The binder, a nanobody, covered a patch of a Bdellovibrio fimbrial protein formed by several strands and a short helix. This surface consisted largely of small or polar side chains, with a glutamate and a leucine among them.

Target sequence: MKSIKIAAALFSTLAVGTSAFAAYGPTGTLTISGVVAVVNELEVTATANATALNITGGETDKLVATVSEHSNNLNGYKIKMKSANGGQLVNTANSSVKTAYKLGYNGATKVTLSTGDTDMKTVNALTGLTTVSSNVNVDVTALATAAAGTYSDTITVSIVAN

Starting binder sequence: QVQLQESGGGLVQPGGSLRLSCAASGLTFTRASMSWYRQAPGKERELVATTTGRGGIAQYADSVKGRFTISRDNAKNTVSLQMNSLKPEDTAVYYCNLFLQTIGRIYDYWGQGTQVTVSS

Here is the predicted structure of the unmutated complex.
Amino acid sequence: MKSIKIAAALFSTLAVGTSAFAAYGPTGTLTISGVVAVVNELEVTATANATALNITGGETDKLVATVSEHSNNLNGYKIKMKSANGGQLVNTANSSVKTAYKLGYNGATKVTLSTGDTDMKTVNALTGLTTVSSNVNVDVTALATAAAGTYSDTITVSIVAN
Amino acid sequence: QVQLQESGGGLVQPGGSLRLSCAASGLTFTRASMSWYRQAPGKERELVATTTGRGGIAQYADSVKGRFTISRDNAKNTVSLQMNSLKPEDTAVYYCNLFLQTIGRIYDYWGQGTQVTVSS
Repeated sequence: MKSIKIAAALFSTLAVGTSAFAAYGPTGTLTISGVVAVVNELEVTATANATALNITGGETDKLVATVSEHSNNLNGYKIKMKSANGGQLVNTANSSVKTAYKLGYNGATKVTLSTGDTDMKTVNALTGLTTVSSNVNVDVTALATAAAGTYSDTITVSIVAN
Repeated sequence: QVQLQESGGGLVQPGGSLRLSCAASGLTFTRASMSWYRQAPGKERELVATTTGRGGIAQYADSVKGRFTISRDNAKNTVSLQMNSLKPEDTAVYYCNLFLQTIGRIYDYWGQGTQVTVSS
């Protein structure tokens, strides 16, 4: 019998071929998609305290800025900070005249910044676009005999995807 | 030129409420902080409440959390402070501040202040 067994093999082949050939069939698929761009950004908003720190008397827990953290990274992010003067408010006329400060981010224990990055906050995961605000507070070491002039530092704040 | 004008101060009994308002004229700085400070006699001026420059997220001094609410209307260039459950310790001159620090420039504007007195 020459054609019946061939017809049975052809039916097995036709069944596979029908599913694999993307030909006419009882079902079809449509894939639809869209893209949400990555957002991983911050904005630093200083308060008037930032330029009015008491050098001679010192400061305790003075709010100098808020940082708005804005991200949709599913793996979260870190906030990093570094200081141009290594945690020192330096007299702009004489770099040997200075006083130390410590900085706290989002209510964490205050630290002395260095010229390299320090991790200030870690967010481990997000489920969508999130905006939160974090406080920047400082303690300034009193320098009762401070020379006249402006004492300053520049702090760089970064948001880094995990 | 930016001018800030406070209103809404006055005398109130302990447990009472007041609403302060501050209107800014001249420029709109949506990225600036708008803040309320206060100064009691013989004390340093202290930050009471601040808005962020973007998003309107508020931060408060611990002594006023849960009792005071700051709000900001960028379209009207105003900031308000709703003060509830007032205590004698809240007695001070309240100042509105608008502050923006950019690369190479500081914009720092203060109102004249409005007196708040909380006494029985």

Residues are numbered sequentially along each chain, without an antibody numbering scheme. All structures and binding changes described here were computational predictions, not laboratory observations.

At the start, Ser33 in the binder's CDR1 hydrogen-bonded to the backbone of target Ala46. In CDR2, Thr52 lay against target Thr66, Arg54 formed a salt bridge with target Glu43, Ile57 rested on target Ser133, and Gln59 hydrogen-bonded to target Asn135. In CDR3, Phe99 covered target Ala46, Thr47 and Ala48, while Gln101 met target Ala46 and Ile106 met target Thr51. From the framework, Tyr37 hydrogen-bonded to target Asn49 and Leu47 touched target Leu63.

## Step 1: Position 99

Replacing phenylalanine 99 with proline was predicted to leave the binder far behind the running best, here the starting design. The aromatic ring had covered target Ala46 to Ala48, where strand gives way to helix, and the variant could not be placed reliably. Proline probably offered too little surface and may also have distorted CDR3.

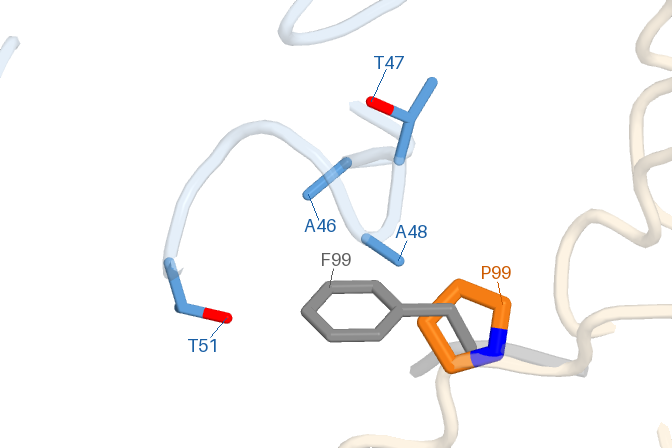
Phenylalanine 99 (gray) to proline (orange), overlaid on the earlier complex, with target Ala46 to Ala48 and Thr51 (blue). Dashes in these pictures mark polar contacts in a single prediction; a bond that most other predictions lack is treated as absent in the text.

## Step 2: Positions 55, 99 and 105

Glycine 55 to histidine, phenylalanine 99 to tyrosine and arginine 105 to glycine together gave a predicted improvement. In CDR2, His55 reached target His70 and Thr131, where glycine had made no lasting contact. Tyr99 kept the ring's packing and added a hydrogen bond to target Thr51, while CDR3 position 105 had no steady partner before or after. Binder Gln59 also gained contact with target Thr66 and a hydrogen bond to target Ser133. No single replacement could be credited, and all three were carried forward.

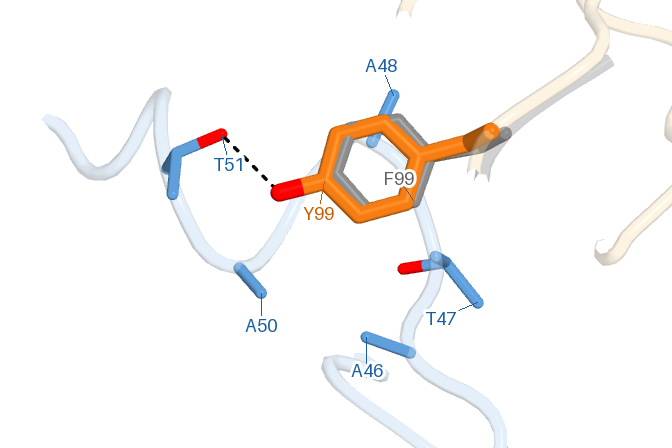
Phenylalanine 99 to tyrosine, with target Ala46 to Ala48, Ala50 and Thr51.

## Step 3: Position 31

With arginine 31 changed to glycine, the modelled binder underperformed the running best. In that design, Arg31 of CDR1 formed a salt bridge with target Glu43, whereas glycine only grazed target Thr45. Losing the charge pair was the likely cost.

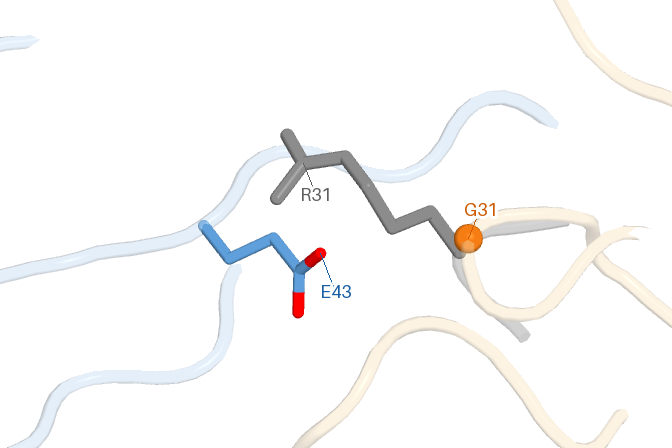
Arginine 31 to glycine, with target Glu43.

## Step 4: Positions 50 and 57

The variant combining threonine 50 to glutamine with isoleucine 57 to leucine fell far short of the running best in predicted binding. In CDR2, Thr50 had brushed target Thr47 and Leu63, and Ile57 had lain along target Thr131 to Ser133. No dependable complex emerged. The longer glutamine may have crowded the interface, or leucine's different branching may have fitted the strand poorly.

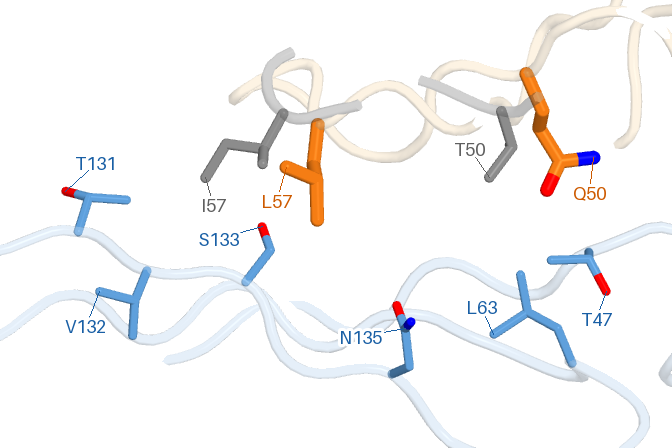
Threonine 50 to glutamine and isoleucine 57 to leucine, with target Thr47, Leu63, Thr131 to Ser133 and Asn135.

## Step 5: Position 31

The computed effect of arginine 31 to tyrosine was strongly negative, and the binder's placement became uncertain. Like glycine, tyrosine lacked the charge to pair with target Glu43. Its rigid bulk may explain why it fared worse still.

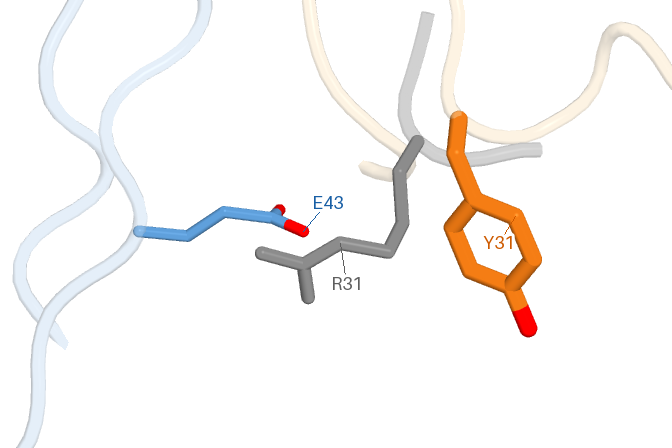
Arginine 31 to tyrosine, with target Glu43.

## Step 6: Positions 55 and 99

Against the running best, histidine 55 to arginine with tyrosine 99 to phenylalanine was predicted to bind more weakly. Arg55 kept contact with target His70, left target Thr131 and formed a salt bridge with target Glu41. Phe99 still touched target Thr51 but had no hydroxyl to bond with it, and binder Arg31 lost its bridge to target Glu43. The new charge pair apparently did not repay these losses.

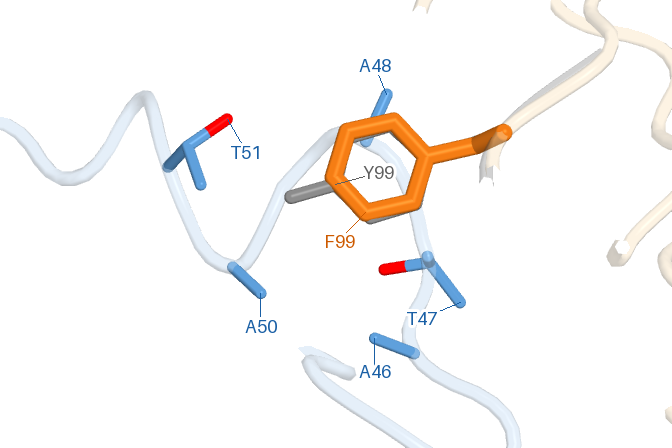
Tyrosine 99 to phenylalanine, with target Ala46 to Ala48, Ala50 and Thr51.

## Step 7: Position 108

Aspartate 108 to leucine came out far behind the running best in the prediction. Asp108, in CDR3, had only skimmed target Ala48, yet the variant had no well-defined position on the target. So slight a contact did not explain the loss, although the aspartate may have helped shape its loop.

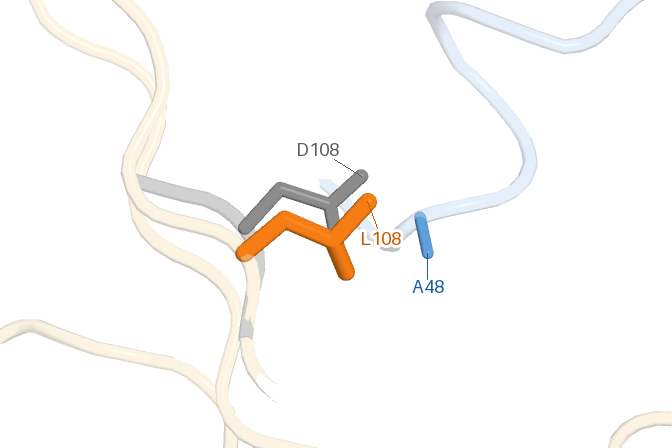
Aspartate 108 to leucine, with target Ala48.

## Step 8: Positions 52 and 100

Threonine 52 to aspartate with leucine 100 to glutamine brought a computed improvement. In CDR2, Thr52 had rested on target Thr66, whereas Asp52 lay against target Thr45. A carboxylate plausibly suited this hydroxyl-rich region, though no new hydrogen bond appeared. Neither residue at CDR3 position 100 steadily touched the target. This step could not separate the two replacements, and both entered the running best.

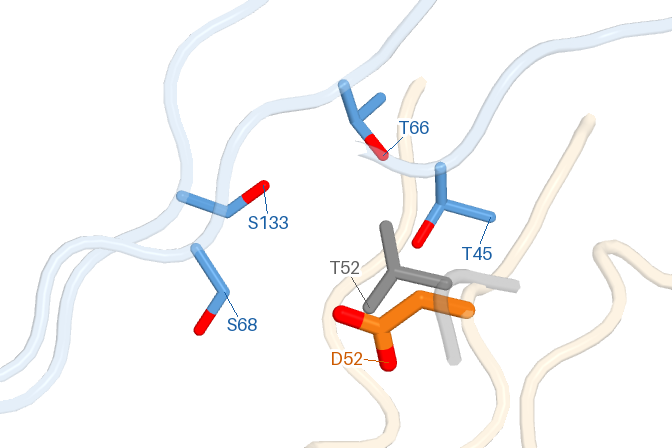
Threonine 52 to aspartate, with target Thr45, Thr66, Ser68 and Ser133.

## Step 9: Position 52

With aspartate 52 changed to valine, the binder was expected to underperform the running best by a wide margin. Aspartate had sat against target Thr45, but valine yielded no trustworthy arrangement. A branched hydrocarbon was probably a poor partner for the surrounding hydroxyl groups.

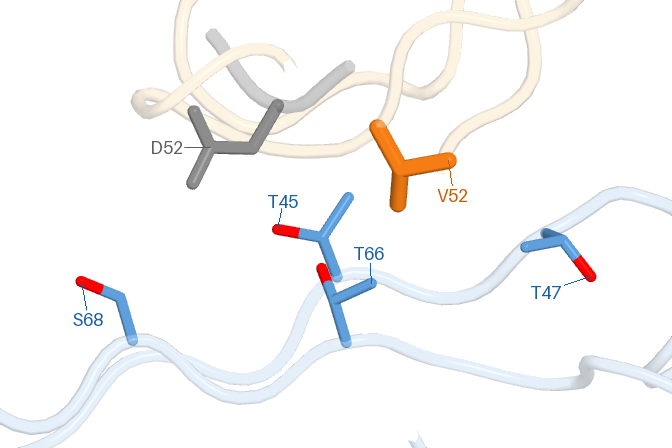
Aspartate 52 to valine, with target Thr45, Thr47, Thr66 and Ser68.

## Step 10: Position 33

The serine 33 to threonine variant's predicted binding fell far below that of the running best. The hydrogen bond to the backbone of target Ala46 survived, while binder Ile57 lost contact with target Val132. These contacts hardly accounted for so large a drop. Possibly there was no room for an extra methyl group so near the target's backbone.

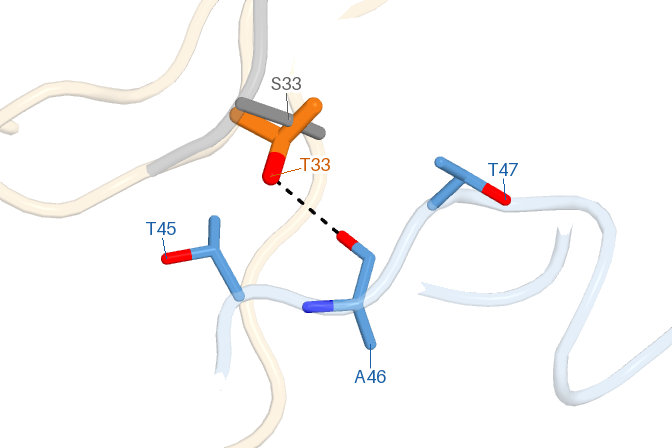
Serine 33 to threonine, with target Thr45, Ala46 and Thr47.

## Step 11: Positions 33, 101 and 106

The joint effect of serine 33 to glutamine, glutamine 101 to valine and isoleucine 106 to leucine on modelled binding was strongly negative. Ser33 and Gln101 had both engaged target Ala46, and Ile106 had lightly touched target Thr51. The variant could not be positioned with any certainty. Crowding at position 33 would agree with the threonine result, but either CDR3 replacement could have contributed.

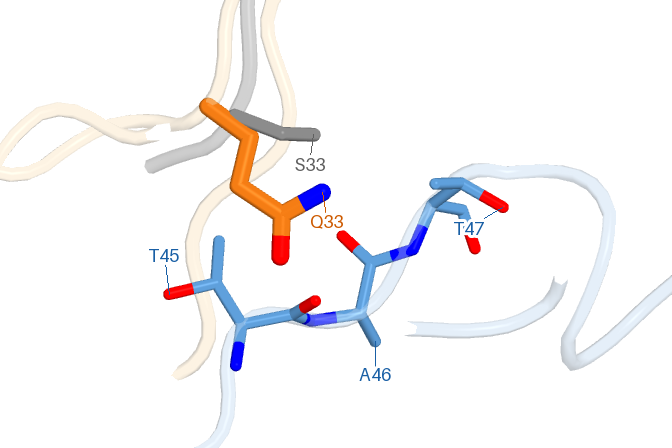
Serine 33 to glutamine, overlaid on the earlier complex, with target Thr45, Ala46 and Thr47.

## Step 12: Position 52

Compared with the running best, aspartate 52 to threonine gave weaker predicted binding. Both side chains lay against target Thr45, so contacts did not explain the difference. Because binder Gln100 remained, however, this reversal isolated a benefit of aspartate itself. The order of aspartate, threonine and then valine suggested a preference for polarity or against branching next to the backbone.

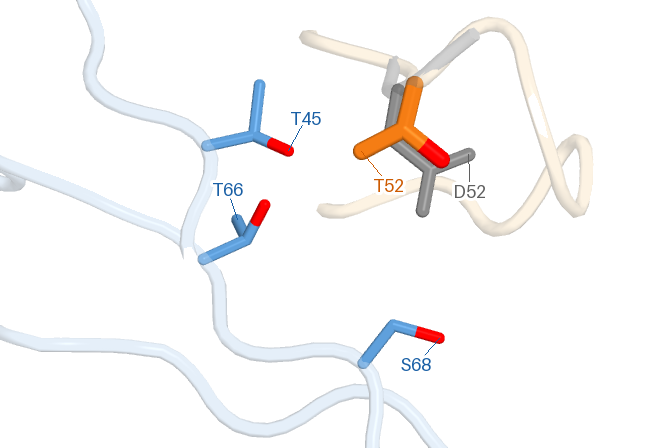
Aspartate 52 to threonine, with target Thr45, Thr66 and Ser68.

## Step 13: Positions 31, 99 and 106

Arginine 31 to phenylalanine, tyrosine 99 to glutamate and isoleucine 106 to serine were together predicted to land far behind the running best. No credible complex was obtained. The replacements removed a charge that had paired with target Glu43, the ring that had covered target Ala46 to Ala48, and a side chain that had grazed target Thr51. The first two losses seemed likeliest to matter, though neither was isolated here.

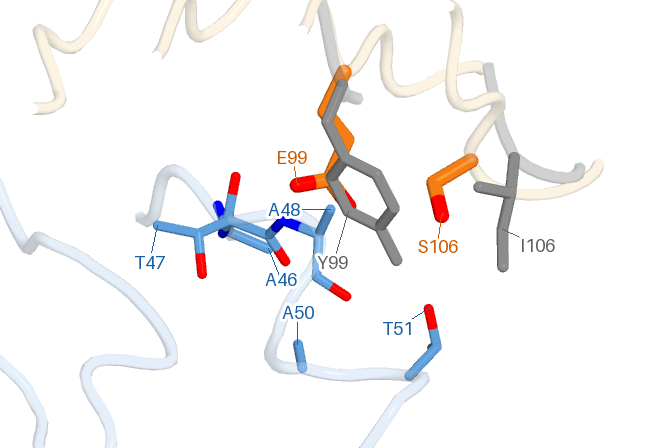
Tyrosine 99 to glutamate and isoleucine 106 to serine, overlaid on the earlier complex, with target Ala46 to Ala48, Ala50 and Thr51.

## Step 14: Positions 54, 55 and 99

Arginine 54 to histidine, histidine 55 to methionine and tyrosine 99 to glutamate produced a severe predicted impairment, leaving the binding geometry unresolved. Arg54 had paired with target Glu43, and His55, by then hydrogen-bonded to target Ser68, had also touched target Thr131. Losing either interaction could have hurt, as could exchanging the Tyr99 ring for a charge beside the target's alanines.

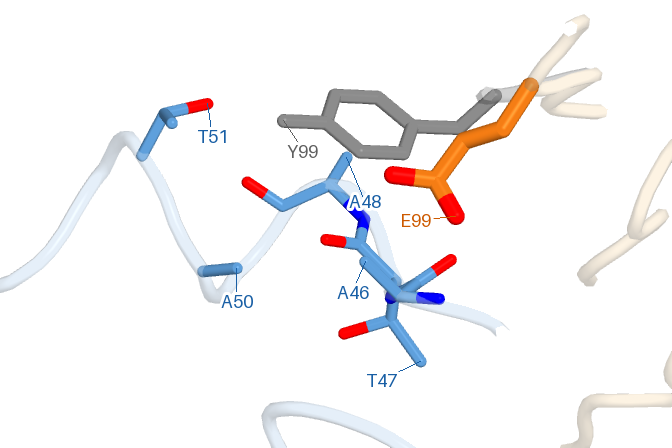
Tyrosine 99 to glutamate, overlaid on the earlier complex, with target Ala46 to Ala48, Ala50 and Thr51.

## Step 15: Positions 54, 99 and 106

With arginine 54 to phenylalanine, tyrosine 99 to histidine and isoleucine 106 to leucine in place, the modelled binder greatly underperformed the running best. Its contacts could not be established. Phenylalanine could not reproduce the salt bridge to target Glu43, and histidine may have been too short to cover target Ala46 to Ala48 while reaching Thr51. Binder Ile106 had made only marginal contact, but the blame could not be apportioned.

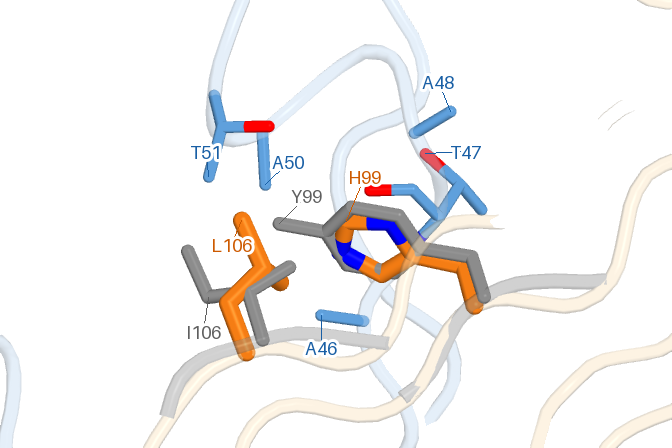
Tyrosine 99 to histidine and isoleucine 106 to leucine, with target Ala46 to Ala48, Ala50 and Thr51.

## Step 16: Position 57

The isoleucine 57 to phenylalanine variant outperformed the running best in predicted binding. Isoleucine had most recently covered target Val132 and Ser133, and the ring extended this to Thr131, probably because a broad, flat side chain lay well along the strand. The gain came even though binder His55 stopped packing against target Ser68, as did binder Gln59 against target Asn135. Phe57 was carried forward.

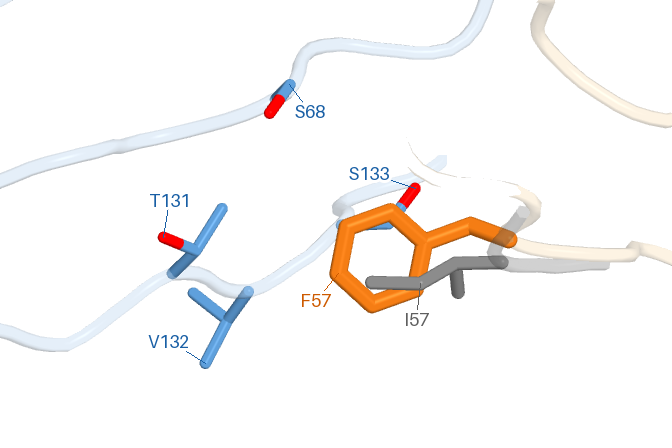
Isoleucine 57 to phenylalanine, with target Ser68 and Thr131 to Ser133.

## Step 17: Position 30

The computed effect of threonine 30 to serine was about neutral. Neither side chain at this CDR1 position made lasting contact with the target, which probably explained the tolerance. Binder Thr50 settled against target Thr47 without evident benefit, and the running best kept Thr30.

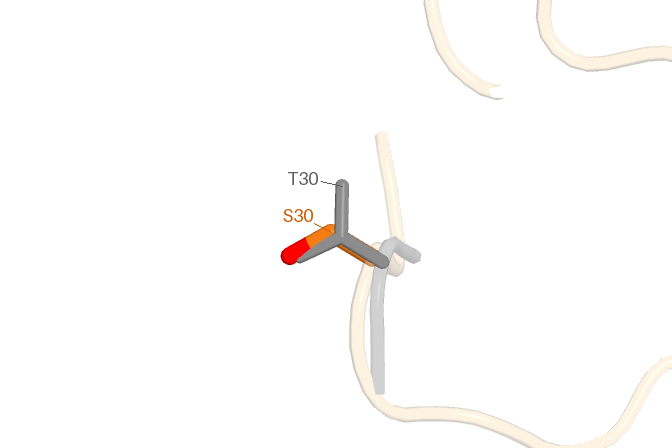
Threonine 30 to serine, with no target residue near enough to be drawn.

## Step 18: Positions 55, 99 and 104

Set against the running best, histidine 55 to arginine, tyrosine 99 to phenylalanine and glycine 104 to threonine together gave weaker predicted binding. Arg55 touched target His70 and Thr131 but lacked histidine's hydrogen bond to target Ser68, and Phe99 kept the packing without the bond to target Thr51. CDR3 position 104 still had no steady partner, while binder Thr50 gained contact with target Thr47. As in step 6, lost polar interactions were a plausible cause.

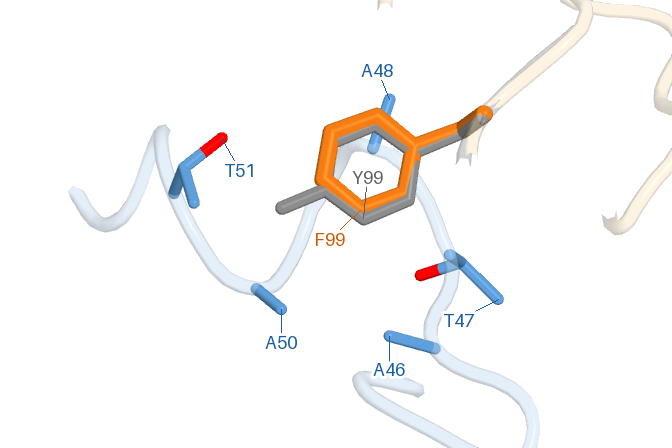
Tyrosine 99 to phenylalanine, with target Ala46 to Ala48, Ala50 and Thr51.

## The overall best

The best design was that of step 16, which differed from the start by Asp52, His55, Phe57, Tyr99, Gln100 and Gly105. It was predicted to bind far better than the starting design, with a confidently modelled interface.

Final binder sequence: QVQLQESGGGLVQPGGSLRLSCAASGLTFTRASMSWYRQAPGKERELVATTDGRHGFAQYADSVKGRFTISRDNAKNTVSLQMNSLKPEDTAVYYCNLYQQTIGGIYDYWGQGTQVTVSS

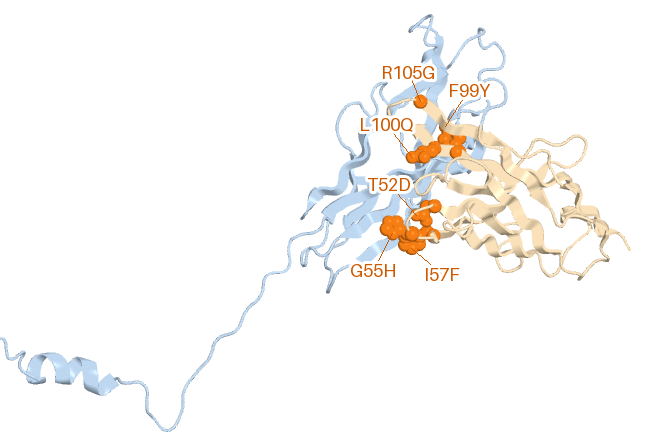
The final complex, with the target pale blue, the binder pale orange and the side chains that differ from the start as orange spheres.

The predictions favored a binder that laid aromatic rings over the target's small side chains and supplied partners for its polar groups. Tyrosine suited position 99, covering target Ala46 to Ala48 and bonding to Thr51, and phenylalanine suited position 57, along target Thr131 to Ser133. Arginines at 31 and 54 paired with target Glu43, aspartate at 52 faced target Thr45, and histidine at 55 bonded to target Ser68, although positions 54 and 55 were never varied alone. A small serine at 33 met the backbone of target Ala46. Binder Tyr37, Leu47, Gln59 and Gln101 completed the interface.

The predictions disfavored removing the charge at binder position 31, enlarging Ser33, putting proline at 99, or exchanging Asp52 or Asp108 for a hydrophobic residue. Combinations that gave up Tyr99 or Arg54, or that paired Gln50 with Leu57, also fared worse.